# Redesigning a nanobody against a clostridial ferredoxin, one swap at a time

The target is a 4Fe-4S ferredoxin from Clostridium.

Target sequence: MGRKEMNTIIYYFTGTGNSLYIARETACYLGDCEIVPMAKLINEENIECNYDKVGIIFPIYYGGLPKIVLEFMNKLKVKEDTYVFAISTKGGTEGIPMKQIDSILKKQNNKLSFSHYVTMPDNYIKIYKVKDDEYIKNLIEKEKRILLRELNLVKDNKIKPIKKGLYYYTISPLYKSFIRSVNFKDQKLVIDGNCTRCGLCQKICPVDNIYLVNGFPSWKHECQQCMACIQACPKRSINIGKKTVNRKRYINPYVHVNDIINQKR

Starting nanobody: QVQLQESGGGLVQPGGSLRLSCAASGSFFTVLEMGWYRQVPGKERELVATINSGGRIDFADSARGRFTISRGNAKNTVYLQMNNLKPEDTAVYYCWSLTYGDTERVTWGQGTQVTVSS

Here is the predicted structure of the unmutated complex.
């Protein structure tokens, strides 16, 4: 048995499939790689990782790590000599997520050795409109080509210094406010009369924040603001008040809804 | 756990054809996607072609129009038909699979040499 490539594990979190798509593309390029959803492991007390190379792949929420990703990182234990890399999917600003990861790893005598930001279609449709399908596919193809070139650094265990976040002092207070309130962001979600009681929203919620009453969704106030339930509803029946009613929905075109459902199992 | 068996490489004249095959074997897995990367020594890896469980196919620009990818009836086998081969197609061709069991996993094969004579 020849061991020709390093053992790699990639941990990911996704709301609408962008980060899962990137995790799969990364794994395919690096080879001999396990891809594990953070949501599947979040209820464990400790997450010990003995892999030599570890990837952390996630979307940016409010300039930083999604709450579930922050919780995962605080539970994750790696060896001191583990090569840790991170790739985030963003619609807009980069923020502070790589600094957050690096700081957590330094408490374990490790560091973030490489990071990269992938621009993807913005899925926060409260504020942003989803572009047409051709634009989306062209953007994804362009960003994939850039990613695959950058992954040669990861393949070779190169160290790429983490850029200092220009926004650290301005984003950190805003991020803290987001983290304090995100669990209650589901209070603004409404269901309309087009709901077919299919239950997909319950199935797709990565943190089991949705229960059904007579087939209609109700939220437990444990929201991550991942947009999965809003975006995946086949009838577009879940909305943030009136702001999203006429907005085009987005799920990454290379990921199936069932793949997102499976991330918590 | 998942193992890949590649075959079909070899030496061929310019303009010729080769058919590569790759079979995934092991226990308790479903194949989500299979594909081929190739690598010339000293150069970066290059995606050649992919096919997923739903039949979606993607090709690199260098392969489009000359290469065809297909899955076998058992869906654990992929074929790469390479036509009108050129010296620049000379590389080691690596099959890879994305599988789902308890988690998702990517496995690469050992590679098969394709040489287009000069």
């Amino acid at each position: 048995m020849g061991r020709k490539e390093m053992n790699t594990i990639i941990y990911y979190f996704t709301g609408t499939g962008n980060s899962l798509y990137i995790a799969r593309e990364t794994a395919c390029y690096l080879g001999d790689c396990e891809i594990v959803p953070m949501a599947k492991l979040i209820n464990e007390e400790n997450i010990e990782c003995n892999y030599d190379k570890v990837g952390i792949i996630f979307p940016i929420y409010y300039g930083g790590l999604p709450k579930i990703v922050l919780e995962f990182m605080n539970k994750l234990k790696v060896k001191e000599d583990t090569y840790v890399f991170a790739i985030s999917t963003k619609g807009g600003t980069e923020g502070i997520p790589m600094k957050q990861i690096d700081s957590i790893l330094k408490k374990q005598n490790n560091k973030l050795s490489f990071s990269h930001y992938v621009t993807m279609p913005d899925n926060y449709i409260k504020i942003y409109k989803v572009k047409d399908d051709e634009y989306i596919k062209n953007l994804i193809e362009k960003e994939k080509r850039i990613l695959l070139r950058e992954l040669n650094l990861v393949k070779d265990n190169k160290i790429k210094p983490i850029k200092k976040g220009l926004y650290y002092y301005t984003i950190s207070p805003l991020y803290k406010s987001f983290i304090r309130s995100v669990n209650f962001k589901d209070q603004k979600l409404v269901i309309d009369g087009n709901c077919t009681r299919c239950g997909l929203c319950q199935k797709i919620c990565p943190v089991d924040n949705i229960y059904l009453v007579n087939g209609f969704p109700s939220w437990k106030h444990e929201c991550q603001q991942c947009m999965a339930c809003i975006q995946a509803c086949p009838k577009r029946s879940i909305n943030i008040g009136k702001k999203t009613v006429n907005r085009k929905r987005y799920i990454n075109p290379y990921v199936h809804v069932n793949d997102i459902i499976n991330q918590k199992r | 756990q998942v193992q890949l068996q590649e075959s079909g490489g070899g030496l061929v004249q310019p303009g010729g054809s080769l058919r590569l095959s790759c079979a995934a074997s092991g226990s308790f897995f479903t194949v989500l996607e299979m594909g081929w990367y190739r690598q010339v020594p000293g150069k970066e890896r290059e995606l050649v072609a992919t096919i997923n469980s739903g039949g979606r196919i993607d090709f690199a620009d260098s392969a489009r129009g000359r290469f065809t990818i297909s899955r076998g009836n058992a869906k654990n086998t992929v074929y790469l038909q390479m036509n009108n081969l050129k010296p620049e197609d000379t590389a080691v061709y690596y099959c890879w699979s994305l599988t789902y069991g308890d988690t998702e996993r990517v496995t690469w094969g050992q590679g098969t040499q394709v040489t287009v004579s000069s």

Binder residues are numbered sequentially along the chain. Every structure and binding effect below is computed, presumably a reasonable guess from a structure prediction model, and none has been measured.

## Glu104Trp

Any binding benefit from Glu104Trp, in the CDR3 loop of the starting nanobody?

Prediction: None. It's a large liability, so the starting design remains the parent.

In the parent, Glu104 forms a salt bridge with the target's Arg24, while its backbone hydrogen-bonds with the backbone of the target's Ile35. It also sits near the target's Asp259, a like charge it has to tolerate. The mutant's pose is too uncertain to read new contacts from. The likely problem is that Trp is bulky and uncharged, so it can't replace the acid that pairs with Arg24.

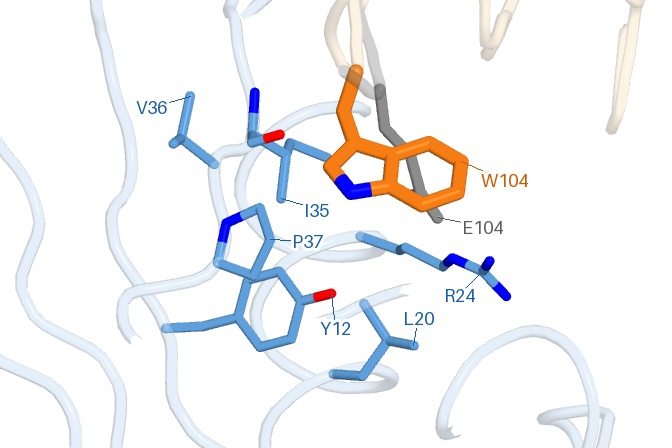
Glu104Trp modelled onto the parent's pose, with the old side chain in gray, the new one in orange and target residues including Arg24 and Ile35 in blue. Only one of the repeated predictions is pictured each time, with dashes for its possible hydrogen bonds; the text follows the consensus of the predictions, so the two can differ.

## Gly54Met/Ile57Thr/Thr103Ile

Would the binder bind better or worse after Gly54Met/Ile57Thr/Thr103Ile, two swaps in CDR2 and one in CDR3?

Prediction: Better. This mutant becomes the new parent.

Gly54 has no steady contact with the target, but Met54 lies against the target's Tyr254, Val255 and His256. In CDR3, Thr103 hydrogen-bonds to the target's Glu34 and touches Val36. Ile103 gives up that hydrogen bond and rests against both residues instead. Position 57 has no steady contact before or after. The extra nonpolar surface at 54 and 103 may drive the gain, but the three swaps arrive together, so none can claim it alone.

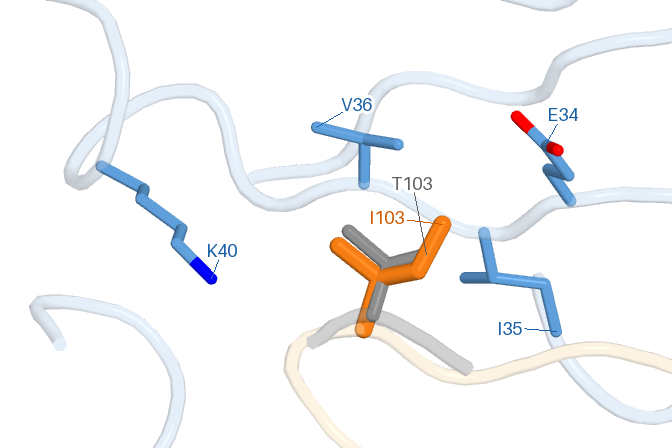
Thr103Ile beside the target's Glu34, Ile35, Val36 and Lys40.

## Tyr100Trp/Ile103Phe/Glu104Asp

Is binding impaired by Tyr100Trp/Ile103Phe/Glu104Asp, three neighbouring swaps in CDR3?

Prediction: Yes, badly impaired. The parent is unchanged.

Before the swaps, Tyr100 leans on the target's Asn262, Ile103 covers Glu34 and Val36, and Glu104 pairs with Arg24. The model can't place the mutant's interface reliably, so the fate of each contact is unknown. Asp keeps Glu's negative charge but is shorter, and Phe and Trp are larger than the residues they replace. Such changes in size could upset a closely packed loop, though this trial can't say which swap matters most.

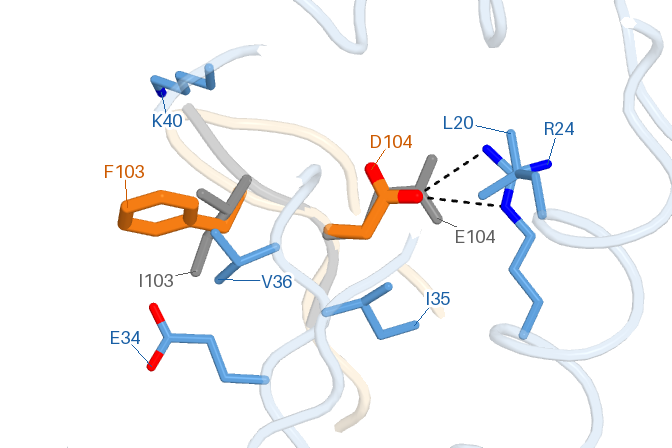
Glu104Asp and Ile103Phe near the target's Arg24, Glu34, Ile35 and Val36.

## Arg56Phe/Asp58Tyr/Glu104Gln

Would you expect Arg56Phe/Asp58Tyr/Glu104Gln, two swaps in CDR2 and one in CDR3, to destabilise the binder–target complex?

Prediction: Yes, the complex is likely destabilised. The parent stays.

Arg56 uses its side chain to hydrogen-bond to the backbone of the target's Pro253 and also rests on Tyr254; Phe56 keeps no steady contact. Asp58 forms a salt bridge with the target's Lys144, whereas Tyr58 makes only slight contact there. Gln104 still hydrogen-bonds to Arg24 and keeps the backbone pairing with Ile35, but it has no charge. The shared theme is probably lost polar and charged interactions, with the blame impossible to divide among the three.

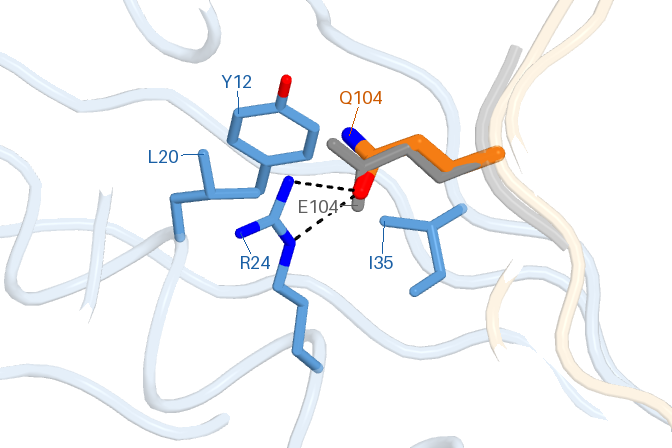
Glu104Gln facing the target's Arg24 and Ile35, with Tyr12 and Leu20 nearby.

## Arg56Gln

Verdict on Arg56Gln, a single swap in CDR2?

Prediction: Beneficial. The mutant is adopted as the parent.

Gln56 keeps what Arg56 had: a side-chain hydrogen bond to the backbone of the target's Pro253, and contact with Tyr254. What disappears is the positive charge. In the starting design, Arg56 sits near the target's Lys137, another positive residue, so easing that repulsion is a plausible reason for the gain. The listed contacts themselves don't show a difference.

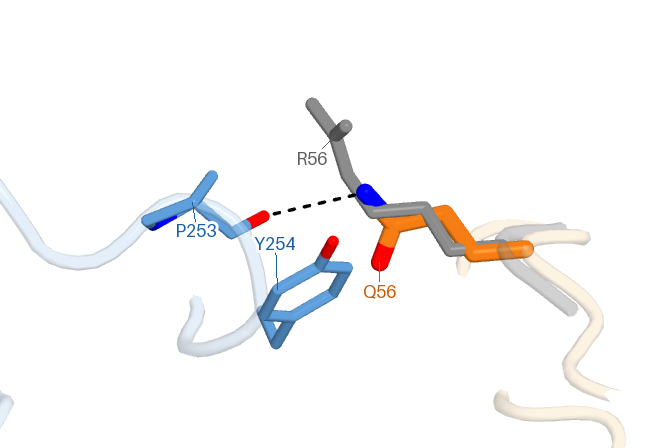
Arg56Gln beside the target's Pro253 and Tyr254.

## Ser53Asp

Is Ser53Asp, also in CDR2, tolerated without loss of affinity?

Prediction: Yes, tolerated with affinity about unchanged. It isn't carried forward.

Ser53 has no steady contact with the target, while Asp53 hydrogen-bonds to the target's His256. Elsewhere, the binder's Arg64 picks up a salt bridge with the target's Glu141 but also comes near Arg145, a like charge. The binder's Tyr37 loses its contact with the target's Cys28. These mixed changes may roughly cancel, which would explain why a new hydrogen bond brings no clear gain.

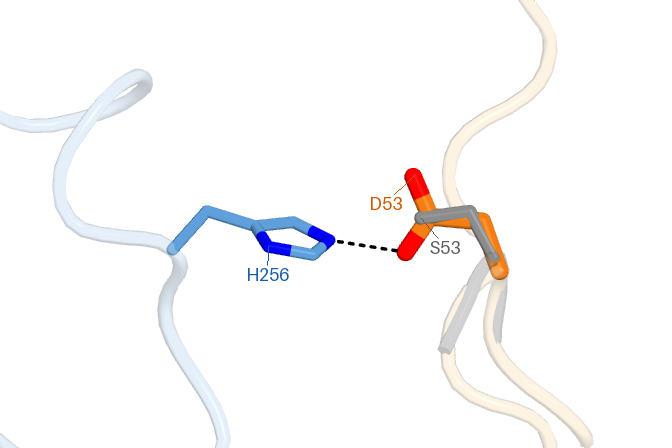
Ser53Asp reaching the target's His256.

## Tyr100Arg

Any binding benefit from Tyr100Arg, in CDR3?

Prediction: No benefit, no harm. The parent remains as it was.

Tyr100 rests against the target's Asn262. Arg100 exchanges that contact for a salt bridge with the target's Asp259, but it also lies close to Arg24, which carries the same positive charge. Attraction on one side and repulsion on the other may balance out. This position appears to accept either an aromatic or a basic side chain.

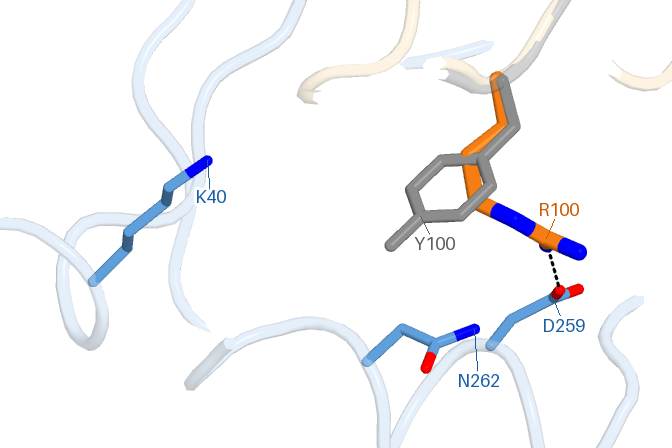
Tyr100Arg near the target's Lys40, Asp259 and Asn262.

## Trp96Met/Glu104Tyr/Arg105Asn

Would the binder bind better or worse after Trp96Met/Glu104Tyr/Arg105Asn, all in CDR3?

Prediction: Much worse, apparently. The parent is retained.

In the parent, Trp96 covers the target's Cys28, Glu104 pairs with Arg24, and Arg105 forms a salt bridge with Glu34. The mutant has no trustworthy pose, so its replacement contacts can't be described. On chemistry alone, Tyr104 and Asn105 are both uncharged and can't form those two salt bridges. That is a reasonable suspect, but the effect of Trp96Met can't be separated from it.

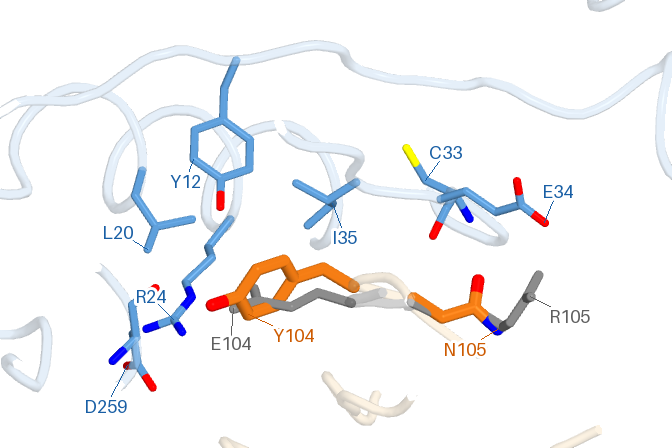
Glu104Tyr and Arg105Asn modelled onto the parent's pose, near the target's Arg24, Glu34, Ile35 and Asp259.

## Ile103Tyr/Val106Tyr/Thr107Arg

Is binding impaired by Ile103Tyr/Val106Tyr/Thr107Arg, toward the end of CDR3?

Prediction: Yes, severely impaired. The parent carries on.

The local contacts look respectable. Tyr103 hydrogen-bonds to the target's Glu34 and touches Ile35 and Val36. Tyr106 still covers Ala27 and Cys28, though its backbone bonds only with Cys33, where Val106 also bonds with Asp32. Arg107 gains a salt bridge with Glu34. Meanwhile, two framework contacts disappear: the binder's Tyr37 with the target's Tyr29, and Glu44 with Asn152. The larger side chains may push the binder slightly out of place, but the contacts don't fully explain so large a drop.

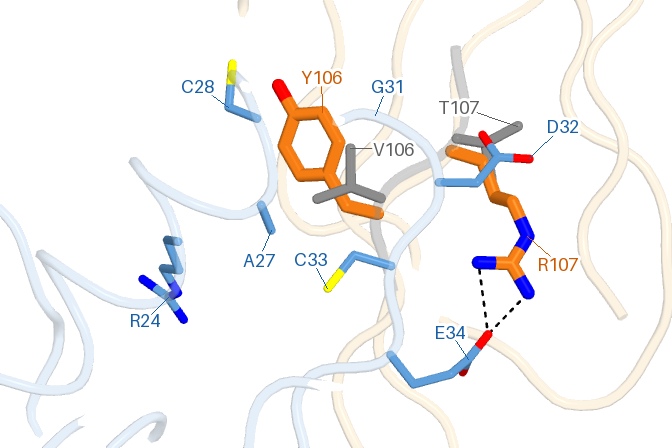
Val106Tyr and Thr107Arg near the target's Ala27, Cys28, Asp32, Cys33 and Glu34.

## Glu104Asp

Would you expect Glu104Asp, now on its own, to destabilise the binder–target complex?

Prediction: Yes, the complex is likely strongly destabilised. The parent holds.

The parent's Glu104 reaches the target's Arg24 with its side chain and pairs with Ile35 through its backbone. Asp has the same charge but is one carbon shorter, so the likely cost is reach. The mutant's pose is too uncertain to confirm this. Because the swap stands alone, the predicted loss belongs to it, and negative charge by itself seems not to be enough here.

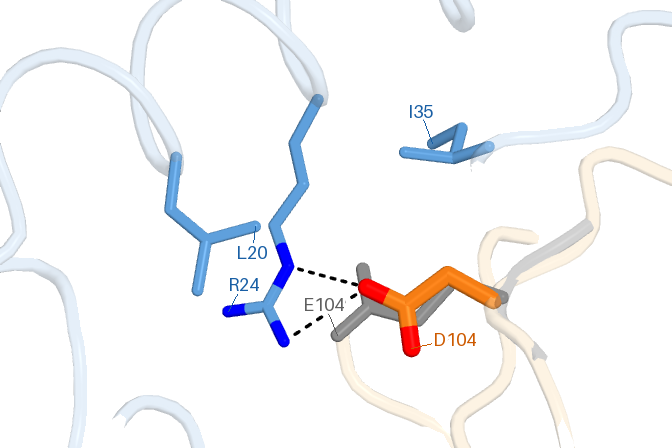
Glu104Asp near the target's Leu20, Arg24 and Ile35.

## Glu104Trp on the current parent

Verdict on Glu104Trp when it is made in the improved parent, with Met54, Thr57, Gln56 and Ile103 in place?

Prediction: Strongly detrimental. The parent doesn't change.

Glu104 plays the same part here as in the starting design, pairing with the target's Arg24 and bonding with Ile35 through the backbone. Again, the mutant gives no dependable pose. The improvements elsewhere don't rescue the swap, which fits the idea that an aromatic, uncharged side chain can't do the acid's job.

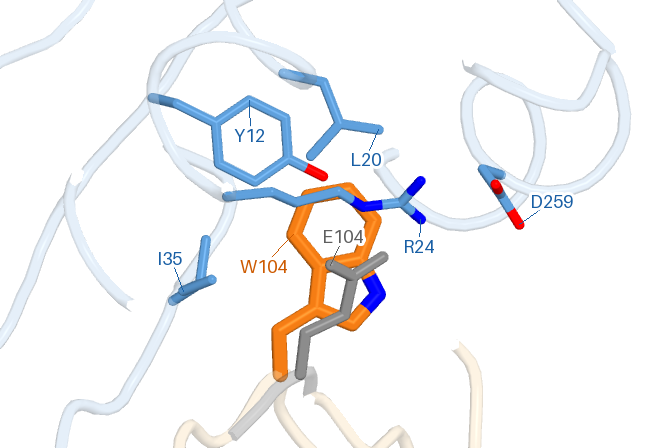
Glu104Trp modelled onto the current parent's pose, near the target's Arg24, Ile35 and Asp259.

## Thr107Tyr

Is Thr107Tyr, at the end of CDR3, tolerated without loss of affinity?

Prediction: Yes, tolerated with affinity about the same. The parent is kept.

Thr107 makes only marginal contact with the target's Asp32, and Tyr107 has no steady contact at all. With so little interaction at stake, a small effect is unsurprising. Further away, the binder's Arg64 gains a salt bridge with the target's Glu141 and Tyr37 loses touch with Cys28, with no clear net effect.

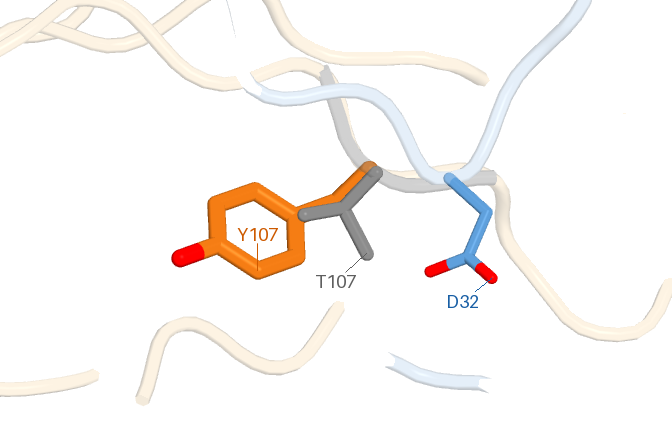
Thr107Tyr beside the target's Asp32.

## Leu98Pro/Asp102Pro/Val106Tyr

Any binding benefit from Leu98Pro/Asp102Pro/Val106Tyr, spread along CDR3?

Prediction: None. It's a serious liability, and the parent stands.

Leu98 lies against the target's Arg24, the backbone of Asp102 hydrogen-bonds to Lys40, and Val106 covers Ala27 and Cys28 while its backbone pairs with Asp32 and Cys33. The mutant's interface can't be modelled with confidence. Proline restricts the backbone, so two of them could well disturb the loop's shape. The share owed to Val106Tyr remains open.

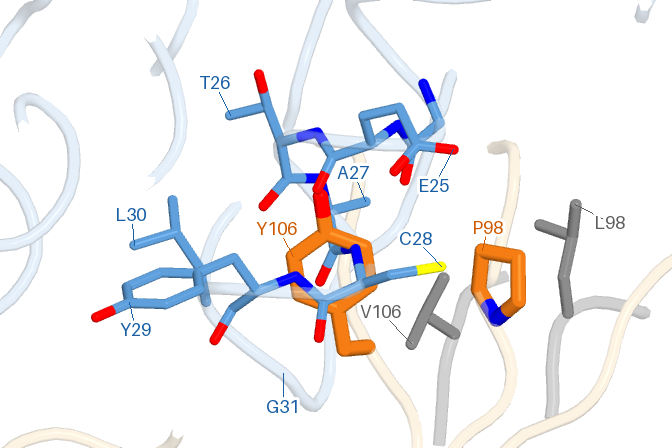
Val106Tyr and Leu98Pro modelled onto the parent's pose, near the target's Arg24, Ala27, Cys28 and Tyr29.

## Trp96Arg/Ile103Val/Glu104Phe

Would the binder bind better or worse after Trp96Arg/Ile103Val/Glu104Phe, again in CDR3?

Prediction: Far worse. The parent is untouched.

The parent places Trp96 on the target's Cys28, Ile103 on Glu34 and Val36, and Glu104 opposite Arg24. No reliable pose emerges for the mutant. Ile103Val is a mild change, trimming a nonpolar side chain. Glu104Phe is more drastic, since it removes the charge that pairs with Arg24 and is a likely contributor, although Trp96Arg may also matter.

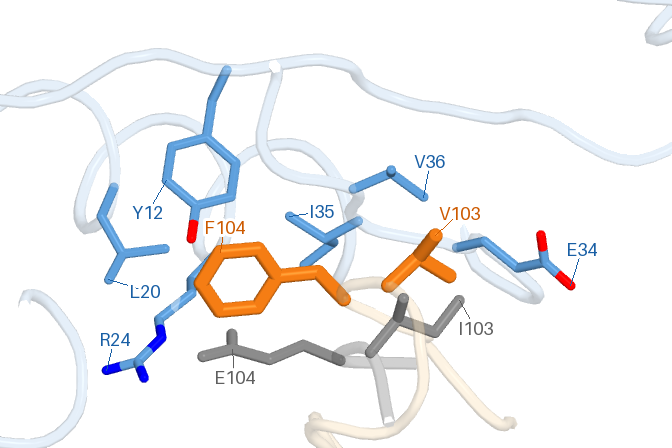
Glu104Phe and Ile103Val modelled onto the parent's pose, near the target's Arg24, Glu34, Ile35 and Val36.

## Phe28Gly/Ser53Asp/Tyr100Arg

Is binding impaired by Phe28Gly/Ser53Asp/Tyr100Arg, one swap in each CDR?

Prediction: Not at all; it's enhanced. This mutant becomes the parent.

Asp53 hydrogen-bonds to the target's His256, and Arg100 forms a salt bridge with Asp259 while sitting near Arg24. Both swaps looked neutral alone. Phe28 has no steady contact with the target, and neither does Gly28. The gain might come from Phe28Gly or from the combination, but Phe28Gly is never tried alone and the contacts don't settle it.

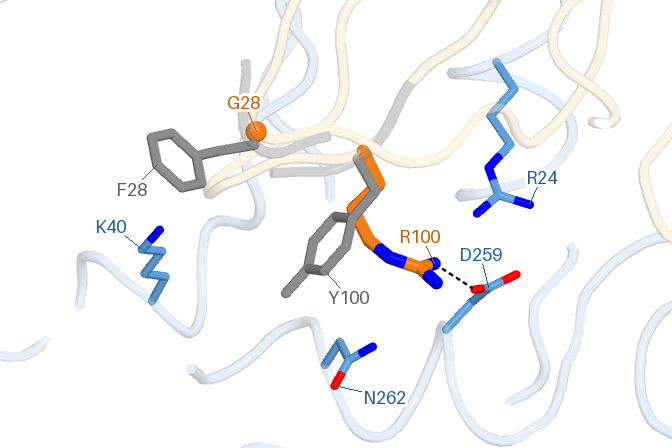
Tyr100Arg and Phe28Gly, with the target's Arg24, Lys40, Asp259 and Asn262.

## Leu98Pro

Would you expect Leu98Pro by itself to destabilise the binder–target complex?

Prediction: Yes, the complex is likely greatly destabilised. The parent is unchanged.

Leu98 rests on the target's Arg24 from within CDR3. The mutant has no dependable pose, so the lost contacts can't be listed. Proline is more rigid than leucine, and a bend or stiffening in the loop is the probable cause. Here the swap is isolated, so the predicted loss is its own.

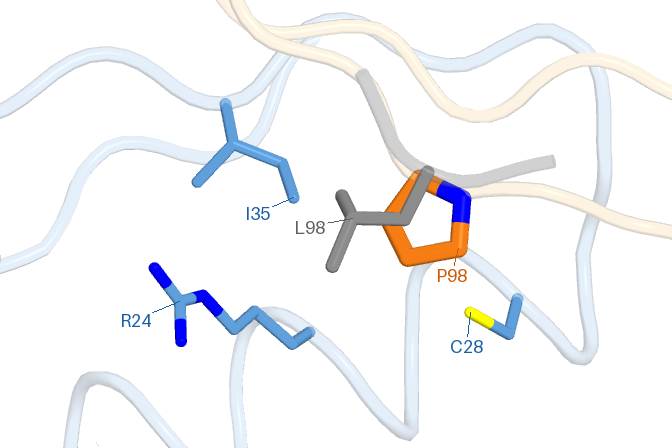
Leu98Pro modelled onto the parent's pose, near the target's Arg24, Cys28 and Ile35.

## What this ferredoxin wants from a binder

The best design overall is the Phe28Gly/Ser53Asp/Tyr100Arg mutant, which also carries Gly54Met, Arg56Gln, Ile57Thr and Thr103Ile. It is predicted to bind far better than the starting nanobody.

Final design: QVQLQESGGGLVQPGGSLRLSCAASGSGFTVLEMGWYRQVPGKERELVATINDMGQTDFADSARGRFTISRGNAKNTVYLQMNNLKPEDTAVYYCWSLTRGDIERVTWGQGTQVTVSS

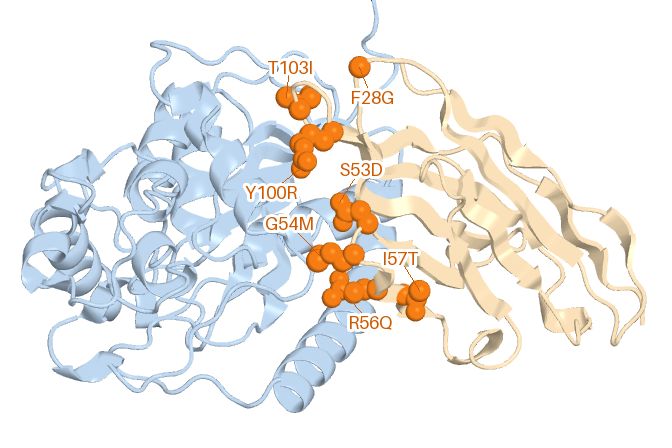
The whole final complex, with the target in pale blue, the binder in pale orange and the side chains changed from the start as orange spheres.

The predictions favor a CDR3 that keeps Glu104 opposite the target's Arg24. Asp or Trp alone costs a great deal, and Gln, Tyr and Phe all appear in losing combinations. Leu98 should stay, or at least not become proline. Ile103 suits the patch around Glu34 and Val36, while Trp96 and Val106 cover the area around Cys28; changes to these three fared badly only in company, so their individual importance is less certain.

In CDR2, position 56 favors a polar, uncharged Gln that holds Pro253's backbone. A nonpolar Met54 beside Tyr254 to His256 looks helpful, and an acid at 58 suits Lys144 and Arg145, though neither was isolated. Positions 53, 100 and 107 are more forgiving: Asp, Arg and Tyr, respectively, are each neutral alone. What to avoid, above all, is replacing Glu104 or putting proline at 98.